The target is NirD, the nitrite reductase small subunit from Gammaproteobacteria.

Target sequence: MNSAALHLVAVTTPWQVVCRLTDIAPDTGVCAWHKGEQVALFRLGHSEQVFAISNYDPVGGANVLSRGIVGSIGERLVVASPLYKQHYDLQTGECLEDDSVTLKVWPVRVEQGDILLG

Starting antibody Fv, numbered sequentially along each chain: VH: EVQLVESGGGLVQPGGSLRLSCAASGFSISNKIIHWVRQSPGKGLEWVARIIIRNGNTRYADSVKGRFTISADTSKNTAYLQMNSLRAEDTAIYYCSRFRKERDIKRAYWGQGTLVTVSS VL: DIQMTQSPILLSASVGDRVTITCRASQDIDKLLAWYQQRTNGSPRLLIYSASKLASGVPSRFSGSRSGTDFTLTISSLQPEDEADYYCQQRYSYPFTFGAGTKVEIK

In silico complex, binder last:
């Protein structure tokens, strides 16, 4: 996987600092602007684990997901939409109730307290 | 209209390999989730794998993890299941399926299945 | 893995009868359960998703319900074309496991 990935010339995007880790209270979300889109960022507990999904809820028709409730269903970390309470997987963008719906998921890193999107 | 067609099944000896195809028509797979599900007389219906094509994320049943690889080629509108190190218990009809919700239609689409027989 | 225990294995009934098939999950799965119909030599067809929501094109005689970890598929008035195998599937956590199936026969 690793060596083969180096021989596949992927289009790399520059990483953009979008906010500080401390801008996100534990187990909450904020909305960031990145590459012309609203991105919902979620912080897991007091950790440096951050997830990035589209802020647009296609079921509810509004940019609201950053205000959703973070939790878990089974082993999947999810956000519940504030509009109709359907659950989106924070790692994959799957909608648990309706797998015909998927969200864009963004690469995200935390470096020296900065949150970067790819 | 909307259709999924599986192909690539056949008879293979234990330890062998096959590649299954799931060709889609009437819709684009590029922002969809495609599942592989198999059915055998002994085990009934068994979920095998899925791919979230938008981001390439994959999941596998433990029984096939490390031996099977799911992939997709959006330019051919086709998903694939590469099956290596095949065992007798992999003998089944393999379906690809897709759950569909458009504004006014909620359904699942399944292909007709392709038979894989692993026998010495 | 979440086990789905489906009953009965075989059900024989007359046209017009009310038919009930049950699935029990080995743990809480919320309402993340689907029901499928499979006719002889056919592929599975989605009937019910999210425990109780009817899929497009499925006759209204089909309904689904939930009580805790017990899920029920009901056919209010059995028709000849309803002769098939029926399966539940949980979609709560991977792997998305199926019940063993219920064969419904017309007498």
């Amino acid at each position: 996987m690793n060596s083969a990935a180096l021989h596949l010339v992927a289009v790399t995007t520059p990483w953009q600092v979008v906010c500080r880790l401390t801008d996100i209270a534990p187990d909450t979300g904020v909305c960031a602007w990145h590459k012309g889109e609203q991105v919902a960022l979620f912080r897991l507990g007091h950790s440096e684990q951050v997830f990035a999904i589209s802020n647009y809820d296609p079921v509810g028709g509004a940019n609201v997901l950053s205000r959703g409730i973070v939790g878990s269903i089974g082993e999947r970390l999810v956000v519940a939409s504030p509009l109709y309470k359907q659950h989106y997987d924070l790692q994959t963008g799957e909608c648990l109730e309706d797998d015909s719906v998927t969200l864009k998921v963004w690469p995200v890193r935390v470096e020296q307290g900065d949150i970067l999107l790819g | 209209e909307v259709q999924l067609v599986e192909s690539g099944g056949g008879l293979v000896q234990p330890g062998g390999s096959l590649r299954l195809s799931c060709a889609a028509s009437g819709f684009s797979i590029s922002n969809k989730i495609i599942h592989w599900v198999r059915q055998s007389p002994g085990k009934g219906l068994e979920w095998v794998a899925r791919i979230i094509i938008r981001n390439g994320n994959t999941r596998y049943a433990d029984s096939v993890k490390g031996r099977f690889t799911i992939s997709a080629d959006t330019s051919k509108n086709t998903a694939y299941l590469q099956m290596n190190s095949l065992r007798a218990e992999d003998t089944a009809i393999y379906y690809c399926s897709r759950f569909r919700k458009e504004r006014d239609i909620k359904r699942a689409y399944w292909g007709q299945g392709t038979l894989v027989t692993v026998s010495s | 893995d979440i086990q789905m225990t489906q009953s009965p294995i075989l059900l024989s009934a007359s046209v017009g009868d009310r038919v009930t098939i049950t699935c029990r999950a080995s743990q809480d799965i919320d309402k993340l359960l689907a029901w499928y119909q499979q006719r002889t030599n056919g592929s599975p067809r989605l009937l019910i998703y999210s425990a109780s929501k009817l899929a497009s094109g499925v006759p209204s005689r089909f309904s689904g319900s939930r009580s805790g970890t017990d899920f029920t598929l009901t056919i209010s008035s059995l028709q000849p074309e309803d002769e098939a195998d029926y399966y539940c599937q949980q979609r709560y956590s991977y792997p998305f496991t199926f019940g063993a199936g219920t064969k419904v026969e017309i007498k």

Every structure and outcome here is a computed prediction, and nothing has been measured.

## Candidate 1: heavy K101N, light L32H

With heavy K101N and light L32H, predicted affinity falls sharply from that of the starting design, our reference. There, heavy K101 in CDR-H3 forms a salt bridge with target D98, and light L32 in CDR-L1 rests against target L96 and E97. The variant has no reliable pose, so we cannot separate the lost charge from the lost hydrophobic contact.

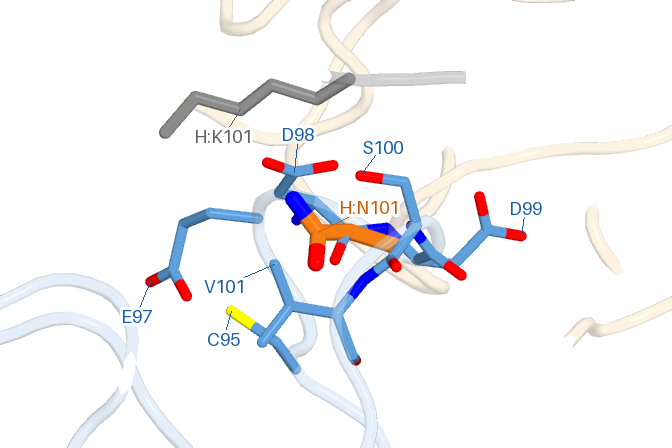
Heavy K101N near target E97, D98 and S100, with the old side chain gray, the new one orange and target residues blue. Here and below, any dashes link polar atoms that lie close in one sampled model; only those that persist from model to model count as bonds in the text.

## Candidate 2: light R91Y, light S93E

Light R91Y with light S93E appears strongly detrimental to predicted binding. In CDR-L3, R91 pairs with target D99, while S93 only grazes target R76. Tyrosine cannot make that salt bridge, a plausible cause, but no dependable pose emerges and neither swap is tested alone.

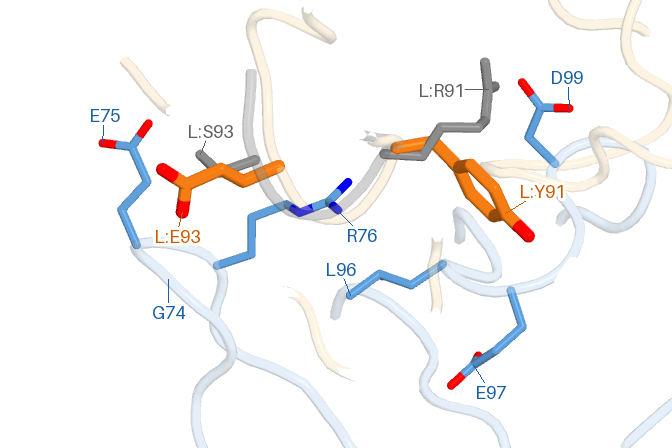
Light R91Y and S93E beside target R76 and D99.

## Candidate 3: heavy R100W, light F96Y

The variant with heavy R100W and light F96Y behaves as an improved binder in the model. Heavy position 100 just brushes target S100 with either side chain. Light F96 hardly reaches target R76, whereas tyrosine lies against it and, with its added hydroxyl, can hydrogen-bond to it. That is the likelier source of the gain, though it is not isolated. Both swaps enter the reference.

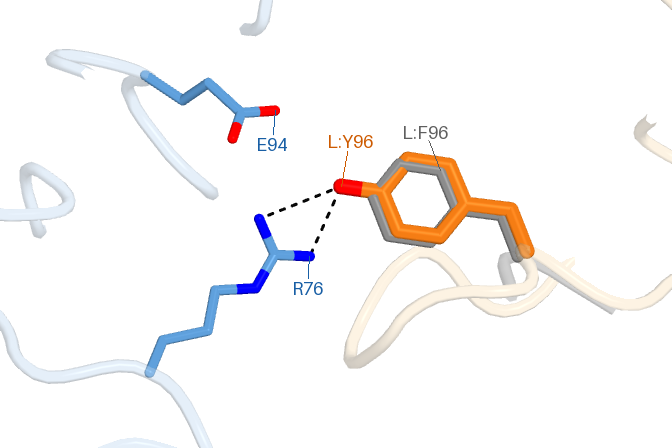
Light F96Y with target R76 and E94.

## Candidate 4: heavy K101R

The heavy K101R variant's predicted affinity drops steeply. Lysine here pairs with target D98, and although arginine keeps the charge, the complex no longer settles into a credible pose. Positive charge is evidently not enough, and the broader guanidinium group may fit poorly.

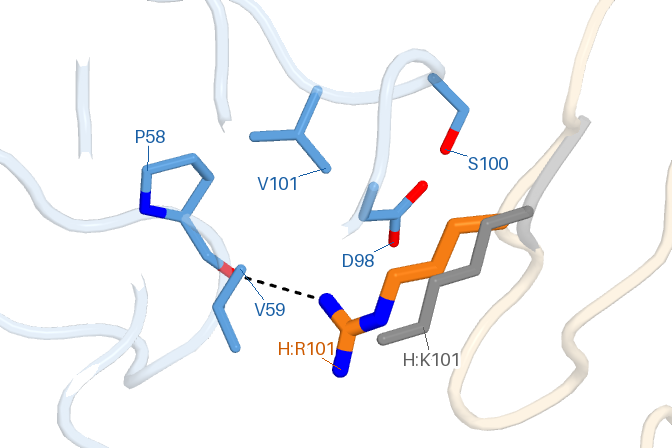
Heavy K101R near target V59, D98 and S100.

## Candidate 5: heavy I52Q

Heavy I52Q looks highly detrimental to modelled binding. This CDR-H2 isoleucine sits against target T92 and E94, and with glutamine the placement becomes uncertain. I suspect the spot needs a compact, nonpolar side chain, since an amide is costly to bury without hydrogen-bond partners.

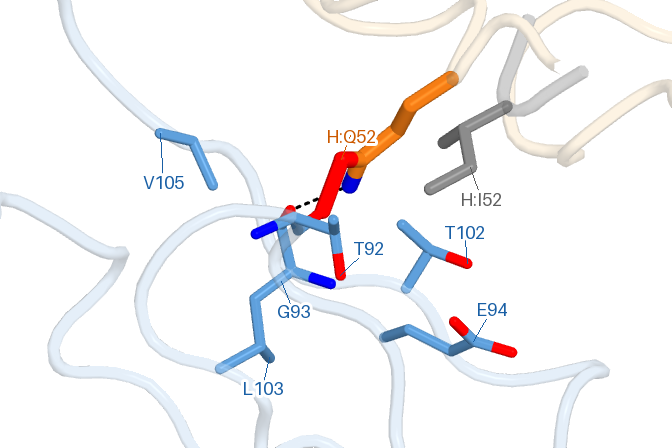
Heavy I52Q near target T92, E94 and T102.

## Candidate 6: light Y94N

Variant light Y94N is predicted to be a badly compromised binder. The tyrosine both leans on target E94 and hydrogen-bonds to it. Asparagine is polar too, but probably too short to do either job, and the variant yields no trustworthy pose.

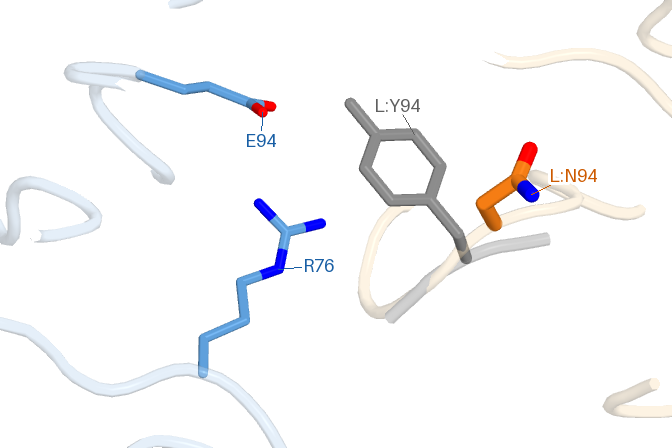
Light Y94N with target R76 and E94.

## Candidate 7: light Y92N, light Y96F

With light Y92N and Y96F, computed affinity decreases greatly and the pose is unresolved. Light Y92 covers target I73 and G74 and hydrogen-bonds to the G74 backbone, while light Y96 bonds to target R76. The starting design docked with F96, so I suspect the lost ring at 92 more, although both may contribute.

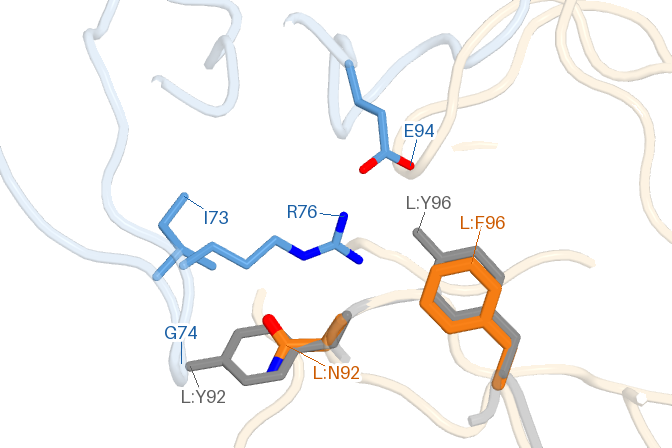
Light Y92N and Y96F with target I73, G74 and R76.

## Candidate 8: heavy R54Q, heavy F99E

Heavy R54Q with heavy F99E appears very damaging to predicted binding. R54 lies along target K104, and F99 against target D99 and S100. Glutamate would put a negative charge beside target D99, which could repel it, but without a reliable pose the blame cannot be divided.

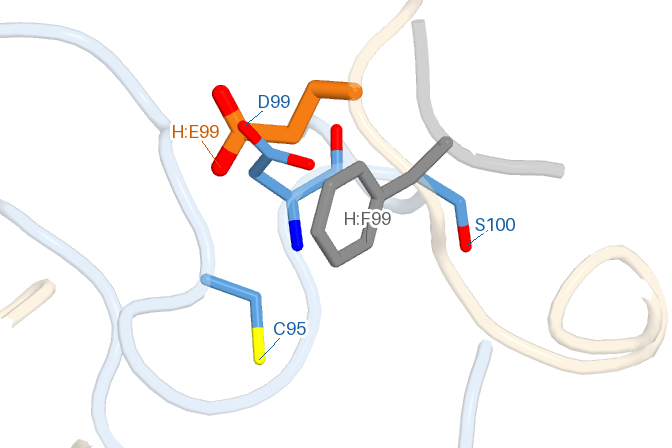
Heavy F99E near target D99 and S100.

## Candidate 9: light D30G, light Y92F

The variant with light D30G and Y92F is modelled as an improved binder, and both swaps join the reference. F92 loses the hydrogen bond to target G74 but still covers target I73 and G74 and keeps its backbone bond to target R76, suggesting the ring matters more than the hydroxyl. Light position 30 makes no stable contact before or after. Removing its charge may help, since D30 lay near target E97 in the starting design.

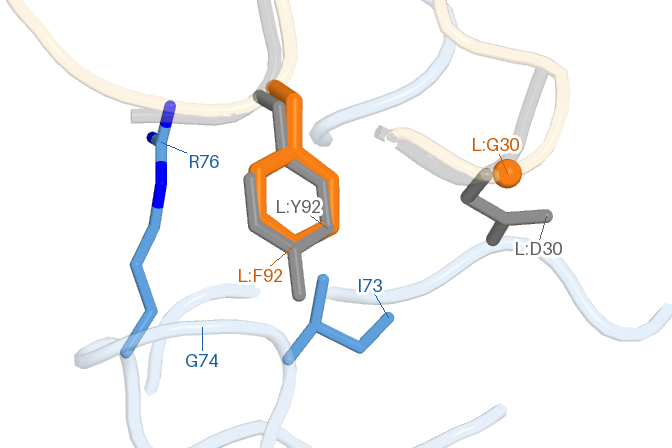
Light Y92F and D30G with target I73, G74 and R76.

## Candidate 10: heavy W100S

The heavy W100S variant's predicted affinity increases, making it the reference. Tryptophan and serine each make only glancing contact with target S100, so the contacts do not explain the gain. A small residue may simply suit the CDR-H3 loop better.

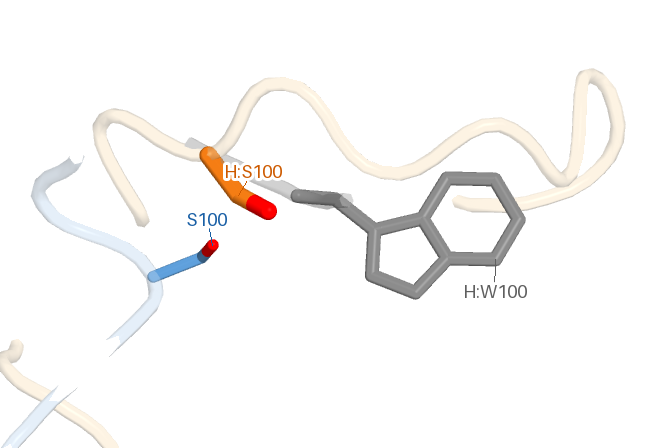
Heavy W100S beside target S100.

## Candidate 11: heavy I33V, heavy R54Q

Heavy I33V with heavy R54Q appears severely detrimental to computed binding, leaving no convincing pose. I33 in CDR-H1 touches target D99 and T102, and R54 now hydrogen-bonds to target T102 as well as lying along K104. Glutamine may lack the reach for this. R54Q also featured in candidate 8, which makes it suspect without isolating it.

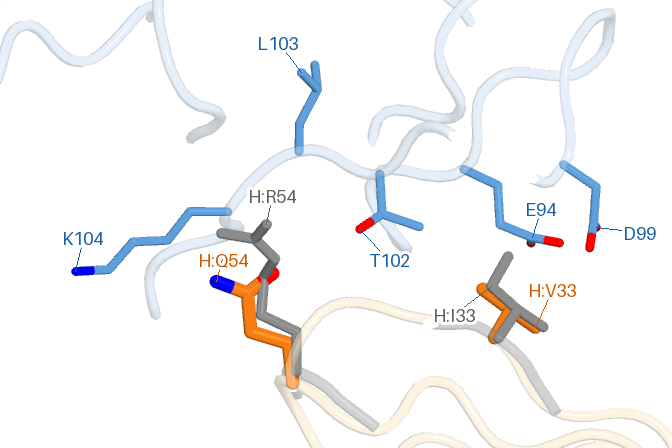
Heavy R54Q and I33V with target D99, T102 and K104.

## Candidate 12: heavy I33V, heavy K101L

The variant with heavy I33V and K101L behaves as a greatly improved binder in the prediction and becomes the reference. L101 gives up the salt bridge to target D98, instead nestling against target E97 and D98 and bonding to D98 through its own backbone. V33 loses target T102 but gains a backbone-to-backbone hydrogen bond with target D99.

Heavy K32, I52 and R98 pick up contacts with target S100, T102 and D99 respectively, while light L32 loses target L96. The shorter nonpolar side chains seem to let the heavy chain seat closer, though neither swap can take sole credit. The salt bridge proves dispensable here, and R54Q looks more responsible for candidate 11.

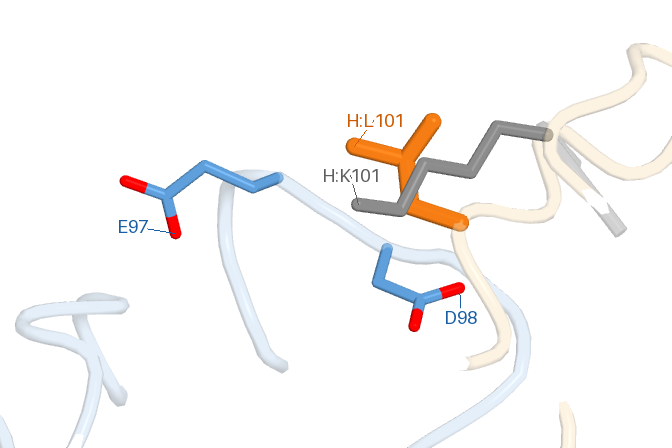
Heavy K101L with target E97 and D98.

## Candidate 13: heavy N57Q, heavy E102Y

With heavy N57Q and E102Y, predicted affinity decreases. Heavy position 57 stays against target T92. Y102 trades the glutamate's contact with target S100 for target V59, Q86, E97 and D98, and heavy R103 also reaches V59. The footprint grows, so the contacts do not account for the decline, and both swaps are dropped.

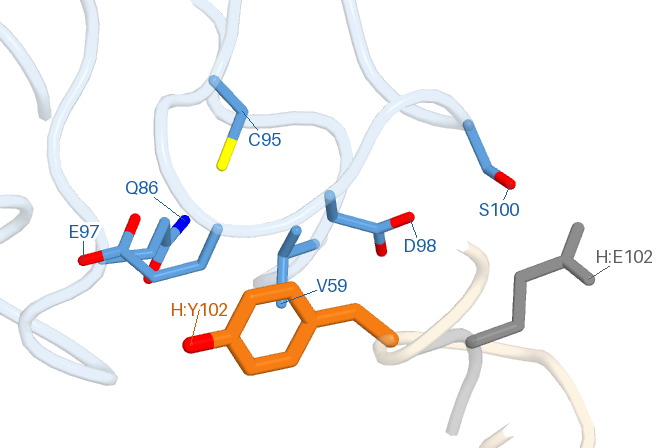
Heavy E102Y with target V59, Q86, E97 and D98.

## Candidate 14: heavy R50N, light Y96W

Heavy R50N with light Y96W appears strongly unfavorable for modelled binding. N50 loses the salt bridge to target E94, and W96 leaves target R76, merely skimming target D99. Light Y94 also stops resting on target E94. Heavy R59 takes over the salt bridge but comes near the like-charged target R76. Together the swaps seem to unsettle this charged patch.

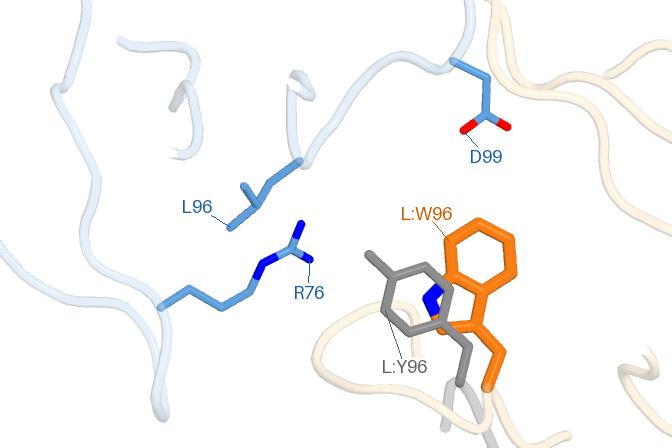
Light Y96W with target R76, L96 and D99.

## Candidate 15: heavy N57Q, light Y94N

The variant with heavy N57Q and light Y94N is predicted to be a much weaker binder. Heavy Q57 again keeps contact with target T92, but light N94 lets go of target E94 and scarcely reaches target R76. Y94N was very damaging alone in candidate 6, so it probably explains much of this loss.

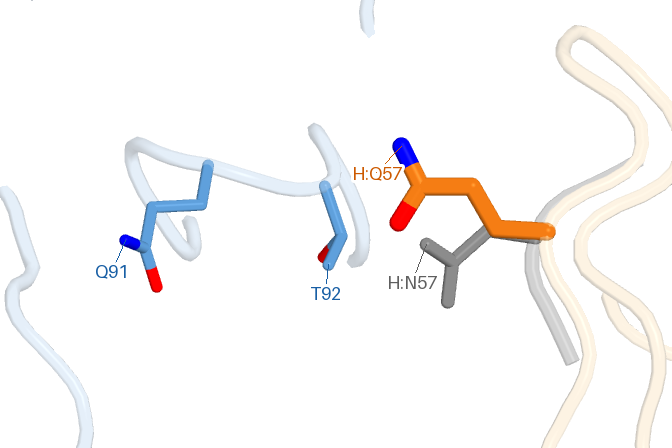
Heavy N57Q beside target Q91 and T92.

## What NirD wants from a binder

Candidate 12 is the best design overall, with a confidently modelled interface and far better predicted binding than the start. It carries heavy I33V, R100S and K101L, and light D30G, Y92F and F96Y.

Final sequence: VH: EVQLVESGGGLVQPGGSLRLSCAASGFSISNKVIHWVRQSPGKGLEWVARIIIRNGNTRYADSVKGRFTISADTSKNTAYLQMNSLRAEDTAIYYCSRFSLERDIKRAYWGQGTLVTVSS VL: DIQMTQSPILLSASVGDRVTITCRASQDIGKLLAWYQQRTNGSPRLLIYSASKLASGVPSRFSGSRSGTDFTLTISSLQPEDEADYYCQQRFSYPYTFGAGTKVEIK

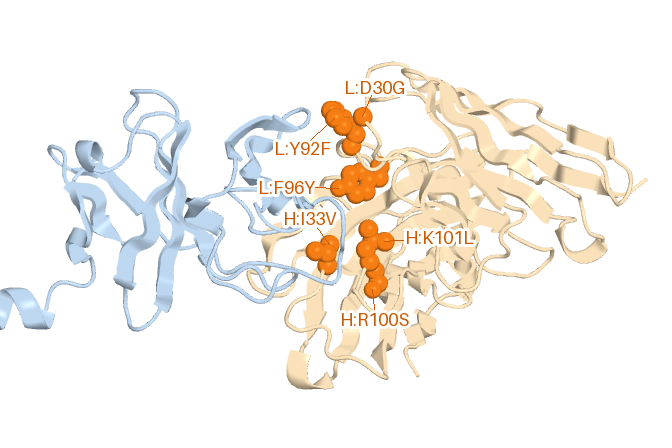
The final complex, with the target pale blue, the binder pale orange and side chains that differ from the start as orange spheres.

The predictions favor a close fit to the target loop from E97 to T102. Heavy V33, F99 and L101 supply nonpolar side chains and backbone hydrogen bonds, while heavy H35 and light R91 meet target D99 with a hydrogen bond and a salt bridge. Heavy position 100 does best as a small serine, which hydrogen-bonds to target S100 in the final model.

Around target E94, the favored set is a positive charge at heavy 50, a hydrophobic isoleucine at heavy 52 and a tyrosine at light 94. Heavy R54 provides a long hydrogen-bond donor for target T102. Light 92 suits an aromatic ring over target I73 and G74, and light 96 a tyrosine against target R76.

The clearest things to avoid, each predicted to be harmful alone, are arginine at heavy 101, glutamine at heavy 52 and asparagine at light 94. Paired swaps also caution against replacing heavy R50, heavy R54 or light R91, putting an acid at heavy 99, or removing the ring at light 92. Neither matching a charge nor enlarging the footprint guarantees better predicted binding to this target.